Designing an antibody Fv against fission yeast eIF3m

A helical surface rich in carboxylates and other polar groups is an awkward place to bind. Water already solvates it well, so an antibody has to repay each group it buries with a hydrogen bond or a complementary charge. That is the problem on this part of eukaryotic translation initiation factor 3 subunit M (eIF3m) from Schizosaccharomyces pombe. The structures and outcomes here are all computed predictions, plausible but untested by experiment.

The target sequence: DDEQSFAFLLEAVKMDNSTADEAVRELVQRAVNSPKYFFFDDIVTLPPVQQLEQSTLQLLGILSGGMTDDYVSWVAENHAHCQHQKFDEDAIARKMKLLTIASLATQAPNNTLSYGDVAKSLKIDENEVELWIIDVIRAGLVEGRMSQLTKTLSIHRSSY

The starting Fv: VH: EVTLKESGPALVKPTQTLTLTCTFSGFSLSTRGVGVGWIRQPPGKALEWLAHIYWNDDKYYNPSLKNRLTISKDTSKNQVVLTMTNMDPVDTATYYCARIYYGSYFDYWGQGTMVTVSS VL: DIQMTQSPSSLSASVGDRVTITCLASQSISSYLAWYQQKPGKAPKLLIYAASSLQSGVPSRFSGSGSGTDYTLTISSLQPEDFATYYCQQSYSTPRTFGGGTKVEIK

This is the structural model for those sequences.
Amino acid sequence: DDEQSFAFLLEAVKMDNSTADEAVRELVQRAVNSPKYFFFDDIVTLPPVQQLEQSTLQLLGILSGGMTDDYVSWVAENHAHCQHQKFDEDAIARKMKLLTIASLATQAPNNTLSYGDVAKSLKIDENEVELWIIDVIRAGLVEGRMSQLTKTLSIHRSSY
Amino acid sequence: EVTLKESGPALVKPTQTLTLTCTFSGFSLSTRGVGVGWIRQPPGKALEWLAHIYWNDDKYYNPSLKNRLTISKDTSKNQVVLTMTNMDPVDTATYYCARIYYGSYFDYWGQGTMVTVSS
Amino acid sequence: DIQMTQSPSSLSASVGDRVTITCLASQSISSYLAWYQQKPGKAPKLLIYAASSLQSGVPSRFSGSGSGTDYTLTISSLQPEDFATYYCQQSYSTPRTFGGGTKVEIK
């Protein structure tokens, strides 16, 4: 039901460049906070979205093409903005880790992504990596096979 | 082993542009999360943040001075440059550069350079 | 801008005394607060970050506490080398702002 209302809102903003500012802000808030929405190019390019505050546009740019480190420095400069816009800093941090793994997977040489590279990029302990890989696979961003023996992810497909 | 050092003129005339260079060692702006910023302190007064720049070239300026400040970096030279236009005697201060890591606090500071703005 | 108000502006204390310095933010800053020590003629030195975390190499007699708008730096047993001015700084909102400072003098 929330997914249906989000889809209607997104479609409404896509079809009408004069969409009310409140609806555009609700779209962005729901997209950045959603654990299920990952493809921000569709949002950042919308003309009414381009009229939002620079801080919001920077976040959308990070979500569409950045890495975890870009978000960490952005959020440190924008705690008050996140509170004002009702952006869930922790939900966005989680999303950025998943998007970072998906980006690494797309670029992985020989379709093999090491747990060490994931841990380094996400700034986490290597023993946490498999839980994050499970989450990125469940999100539909990556298909692949984990090997604890070799500490690698063999990538079959990346949609990101 | 992290060090930062400010360089630039000690005396500037009113209306002139101040250019300050921070040269640092023991870290690189190619490292994710790292930035360098500028803070000033007028004699006997409190610290005032001016600007900082991150490894990814994101820049943040004090809004009260935004029209007067430009910050840039040269990662290969381990340098960050601050330019401040239209200097005035009230801008007389010690200018510090400092490292910021993931946006929270300034953990390493240079020794500072005193800039006097006088006719 | 978030205004940071330090008190007292100066104090005198004896070696061994417990010293408390306070910093009030004009709005909640959610523990995004640092404390710096500055000795005459020197650059500031980071003591405490995230309101209560002790920076590496800082003596354990320094501690930070507080939440919301009210923050405190405590020196549990003042030493002669603690003569300095102390500043708080919020990193919750741009621009980053510093308190006016507290000058600690040793009697």

Antibody residues are marked VH or VL and numbered sequentially along each chain. The starting Fv is the first baseline, and it cannot be placed on the target with confidence.

The first design, VH H52N/VL S91Y, ranks just as poorly as the start. It shortens a polar side chain in CDR-H2 and adds an aromatic ring to CDR-L3, but the Fv still has no dependable position, and neither mutation is kept.

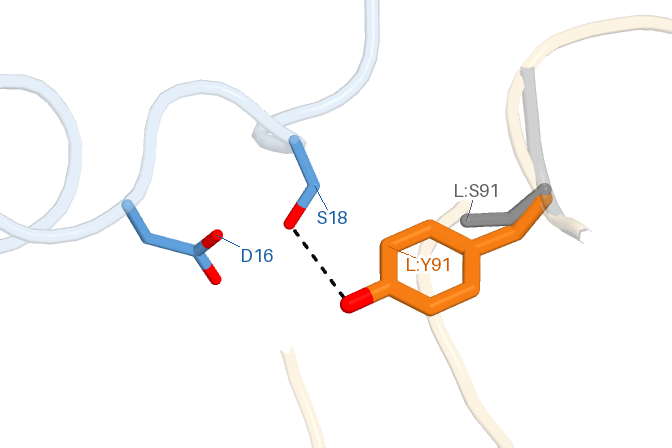
VL S91Y near target Asp16 and Ser18, with the old binder laid onto the new pose, the old side chain gray, the new one orange and target residues blue. The close-ups each come from a single predicted structure, whose polar contacts are dashed; the text follows the consensus of the predictions, so the two can differ.

VL T94L also leaves the ranking where it was. Trading a small hydroxyl-bearing residue in CDR-L3 for a greasier one yields no interface reliable enough to interpret, so the baseline stands.

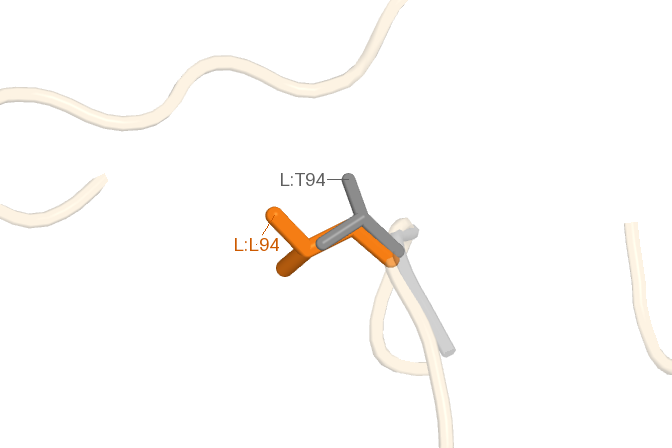
VL T94L, with the old binder overlaid on the new pose and no target residue close enough to draw.

With VH H52N/D58N, the prediction is again no better and no worse. Removing a carboxylate from CDR-H2 might seem sensible against an acidic target, but the placement remains uncertain and the pair is dropped.

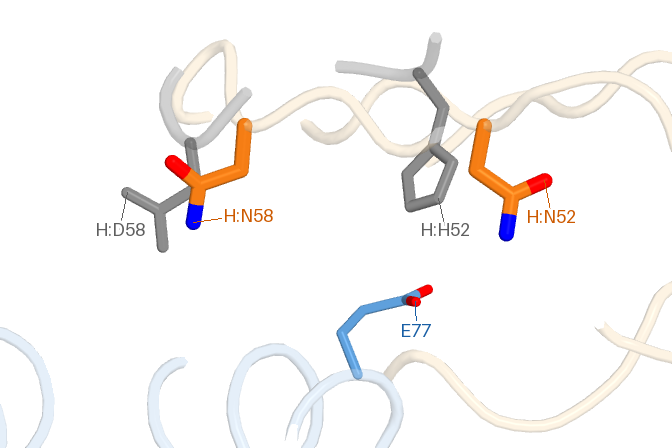
VH H52N/D58N with target Glu77.

VL S30R is predicted to be helpful and becomes the baseline. The Fv now settles on the target, where the new CDR-L1 arginine lies against Gln83 and hydrogen-bonds to it. Arginine reaches much farther than serine, and its positive charge probably suits the acidic surroundings too. Either property could account for the gain.

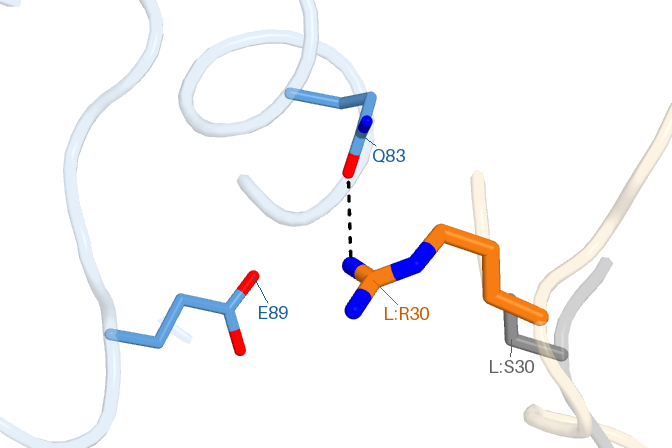
VL S30R with target Gln83 and Glu89.

Combining VH H52N/R99H with VL R30S probably ranks worse. In the baseline, VH His52 hydrogen-bonds to target Glu77 and VL Arg30 to target Gln83, while VH Arg99 has no lasting partner on the target. The mutant loses its defined position, perhaps because it gives up two arginines, though the three changes cannot be separated. None is kept.

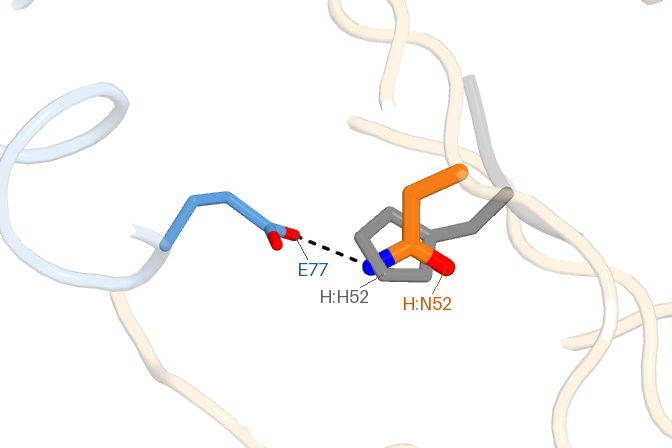
VH H52N beside target Glu77.

On its own, VH H52N ranks better and joins VL Arg30 in the baseline. The asparagine preserves the hydrogen bond to target Glu77, while nearby VH Trp55 switches from packing against target Ser73 to hydrogen-bonding with it. The smaller amide may let CDR-H2 sit more comfortably on the helix. It brought no visible benefit in the earlier combinations, so it seems to refine an interface that other residues must first establish.

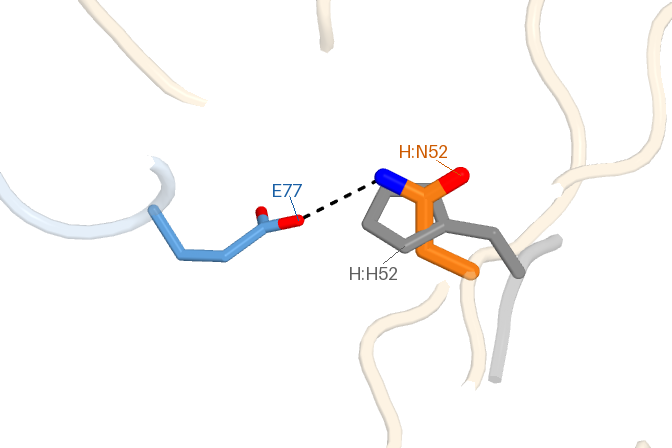
The single mutation VH H52N with target Glu77.

VH D58K/VL R30S is predicted to be very harmful and is discarded. VH Asp58 has no persistent target contact to lose, whereas VL Arg30 engages target Gln83, and the mutant can no longer be placed reliably. The Fv becomes more positive overall, so net charge alone is evidently not enough.

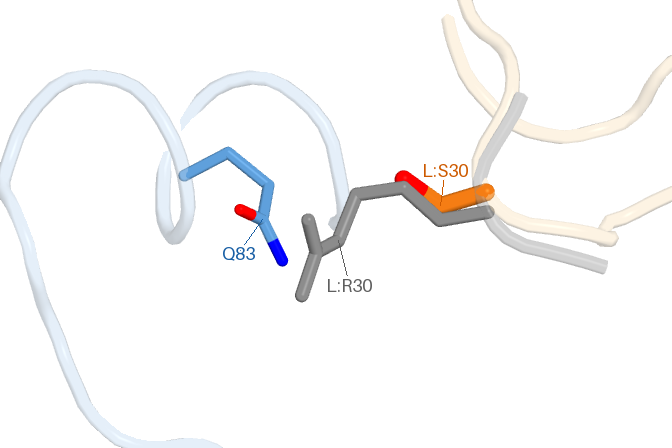
VL R30S with target Gln83.

Moving the arginine from CDR-L1 to CDR-L3, in VL R30S/S93R, ranks far worse. VL Ser93 only grazes target Ala80 in the baseline, and after the swap no credible binding mode remains. The long side chain may crowd that spot or may simply fail to replace VL Arg30. The baseline is unchanged.

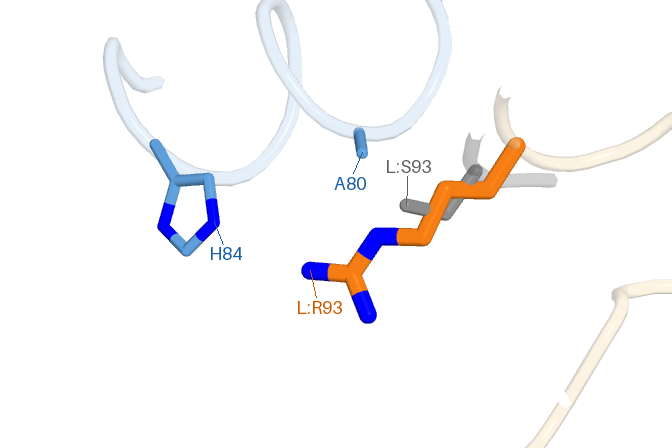
VL S93R with target Ala80 and His84.

The design VH Y102W/VL R30S likewise ranks far worse and is set aside. In CDR-H3, VH Tyr102 rests against target Asp69, Val72 and Lys123, an arrangement that gives way to an uncertain placement in the mutant. An indole could be too bulky there, but the simultaneous loss of VL Arg30 prevents a verdict on tryptophan.

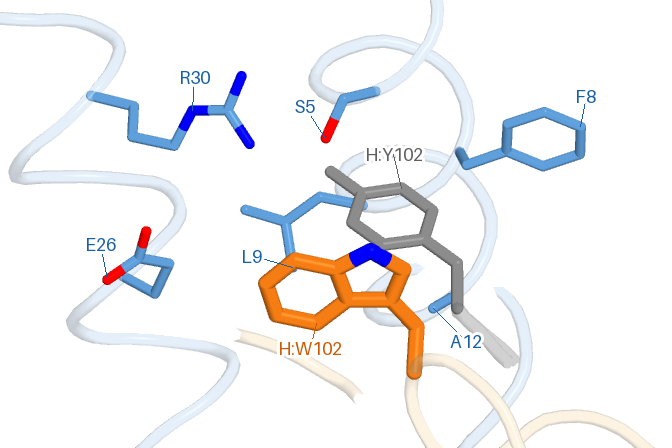
VH Y102W, with the old binder laid onto the new pose, near target Phe8, Leu9, Glu26 and Arg30.

VL R30S/A50R ranks slightly better and is carried forward alongside VH Asn52. The restored VL Ser30 merely brushes target Gln83, and VH Ser104 loses its hydrogen bond to the backbone of target Ala76. In CDR-L2, VL Arg50 makes no consistent target contact, just like the alanine before it. The contacts therefore do not explain the gain. A longer-range attraction to the acidic surface is one possibility, and would fit the Fv staying in place without VL Arg30.

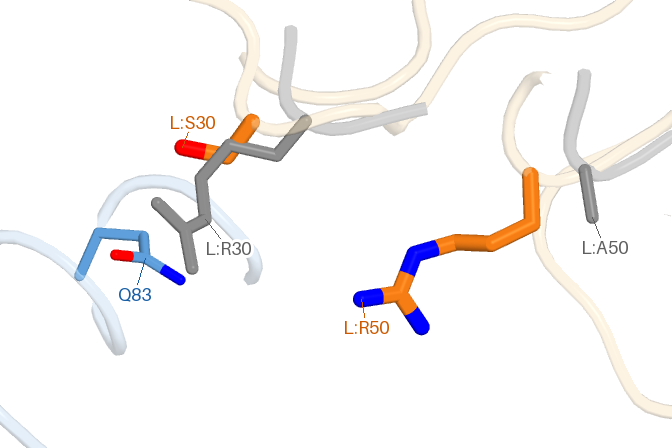
VL R30S/A50R with target Gln83.

In CDR-H3, VH Y102L/G103Y is predicted to be very harmful. The baseline's VH Tyr102 hydrogen-bonds to target Asp69 and leans on Val72 and Lys123, while VH Gly103 lightly touches target Val72 and Ala76. Leucine cannot make that hydrogen bond, and a ring in place of glycine may collide with the helix. Either could explain why the Fv loses its footing, and both original residues stay.

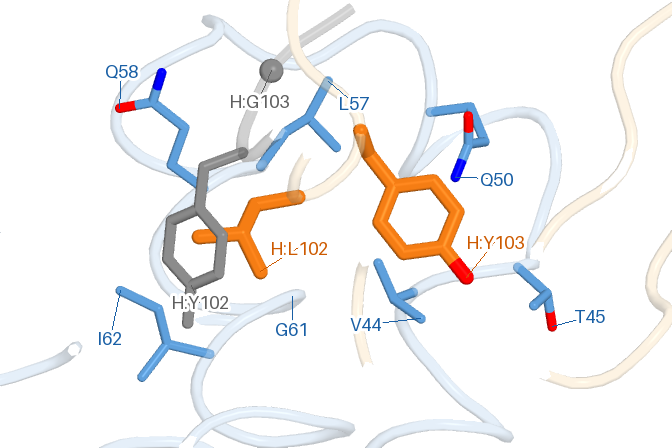
VH Y102L/G103Y, with the old binder overlaid on the new pose, near target Val44, Gln50, Leu57 and Ile62.

Shifting the arginine again, with VL S31R/R50A, ranks worse. Neither position holds on to the target before or after, and VH Ser104 actually regains its hydrogen bond to the backbone of target Ala76, so direct contacts offer no explanation. The Fv does stay in place, which suggests that a charge at VL position 31 is a partial substitute. The baseline keeps VL Arg50.

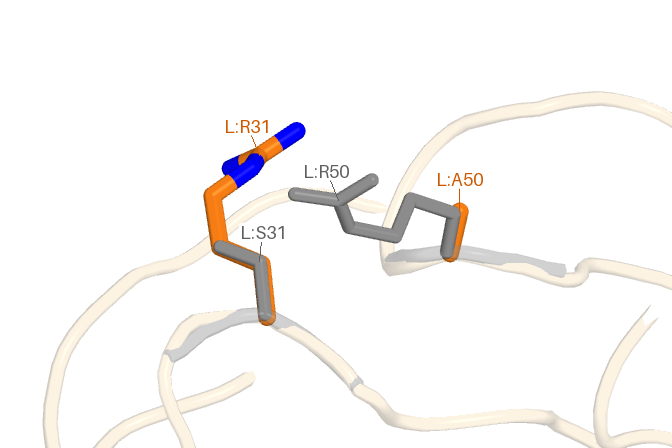
VL S31R/R50A, with no target residue near enough to show.

VH T31Y/VL R50A ranks far worse and is not adopted. Neither original residue has a stable contact with the target, yet the modelled complex becomes unreliable. Losing the arginine is a plausible cause, although the larger CDR-H1 side chain may contribute.

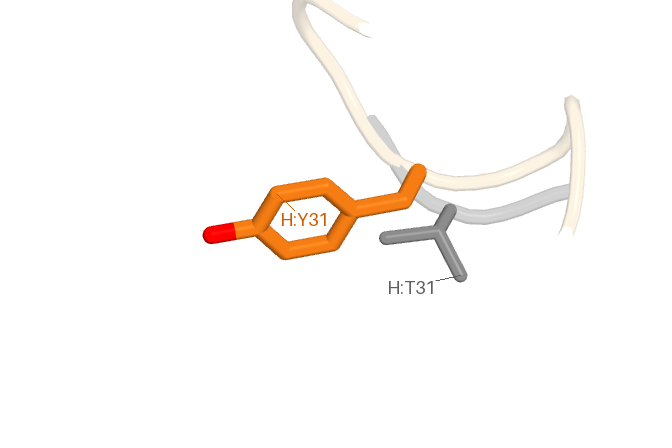
VH T31Y, with the old binder laid onto the new pose and no target residue within drawing distance.

For VH S104D/VL R50A, the predicted effect is very harmful, and the baseline holds. VH Ser104 sits against target Ala76, so aspartate would bring a carboxylate up to a methyl group on an already acidic helix. That could be why no trustworthy placement survives, but removing VL Arg50 might be sufficient by itself.

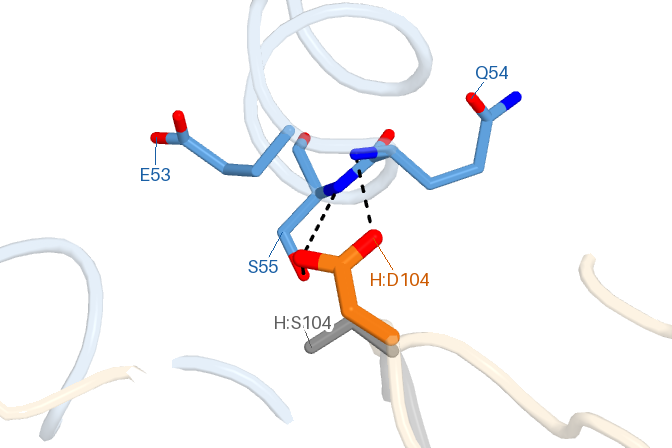
VH S104D, with the old binder overlaid on the new pose, near target Glu53, Gln54 and Ser55.

The best design overall is therefore the starting Fv with VH H52N/VL A50R. It ranks far better than the start, with moderate confidence in its predicted interface.

Its sequence: VH: EVTLKESGPALVKPTQTLTLTCTFSGFSLSTRGVGVGWIRQPPGKALEWLANIYWNDDKYYNPSLKNRLTISKDTSKNQVVLTMTNMDPVDTATYYCARIYYGSYFDYWGQGTMVTVSS VL: DIQMTQSPSSLSASVGDRVTITCLASQSISSYLAWYQQKPGKAPKLLIYRASSLQSGVPSRFSGSGSGTDYTLTISSLQPEDFATYYCQQSYSTPRTFGGGTKVEIK

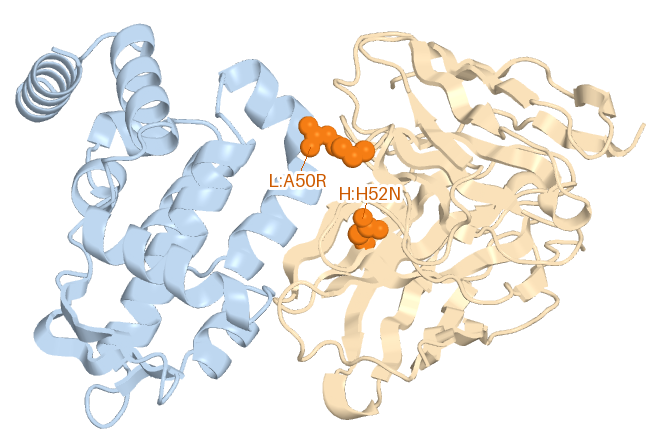
The final complex, with the target pale blue, the binder pale orange and the side chains of VH H52N/VL A50R as orange spheres.

The predictions favor a binder that meets this target's carboxylates with arginines and hydrogen-bond donors, and covers the helical surface between them with aromatic rings. Target Glu77 is a focal point, taking hydrogen bonds from VH Asn52 and Tyr54, a salt bridge from VL Arg96 and packing from VH Tyr60. Asparagine is preferred to histidine at VH position 52. At one end of the site, VH Arg32 pairs with target Asp69 and Asp70, VH Trp55 lies against both, and VH Tyr102 hydrogen-bonds to target Asp69 while covering Val72 and Lys123. At the other, VL Tyr32 hydrogen-bonds to target His79 and Glu89, and VL Tyr92 spans target His79, Ala80 and Gln83.

The models also favor an added arginine in CDR-L1 or CDR-L2. Every design with a defined placement has one, with VL position 50 slightly ahead of 30 and plainly ahead of 31, whereas a positive charge at VH 58 or VL 93 does not stand in for it. In CDR-H3, they favor keeping VH Tyr102 followed by the small, neutral Gly103 and Ser104, though that evidence comes from combined mutations. The changes to avoid are removing the added VL arginine without a nearby replacement and, more tentatively, putting bulk or negative charge where CDR-H3 meets the helix.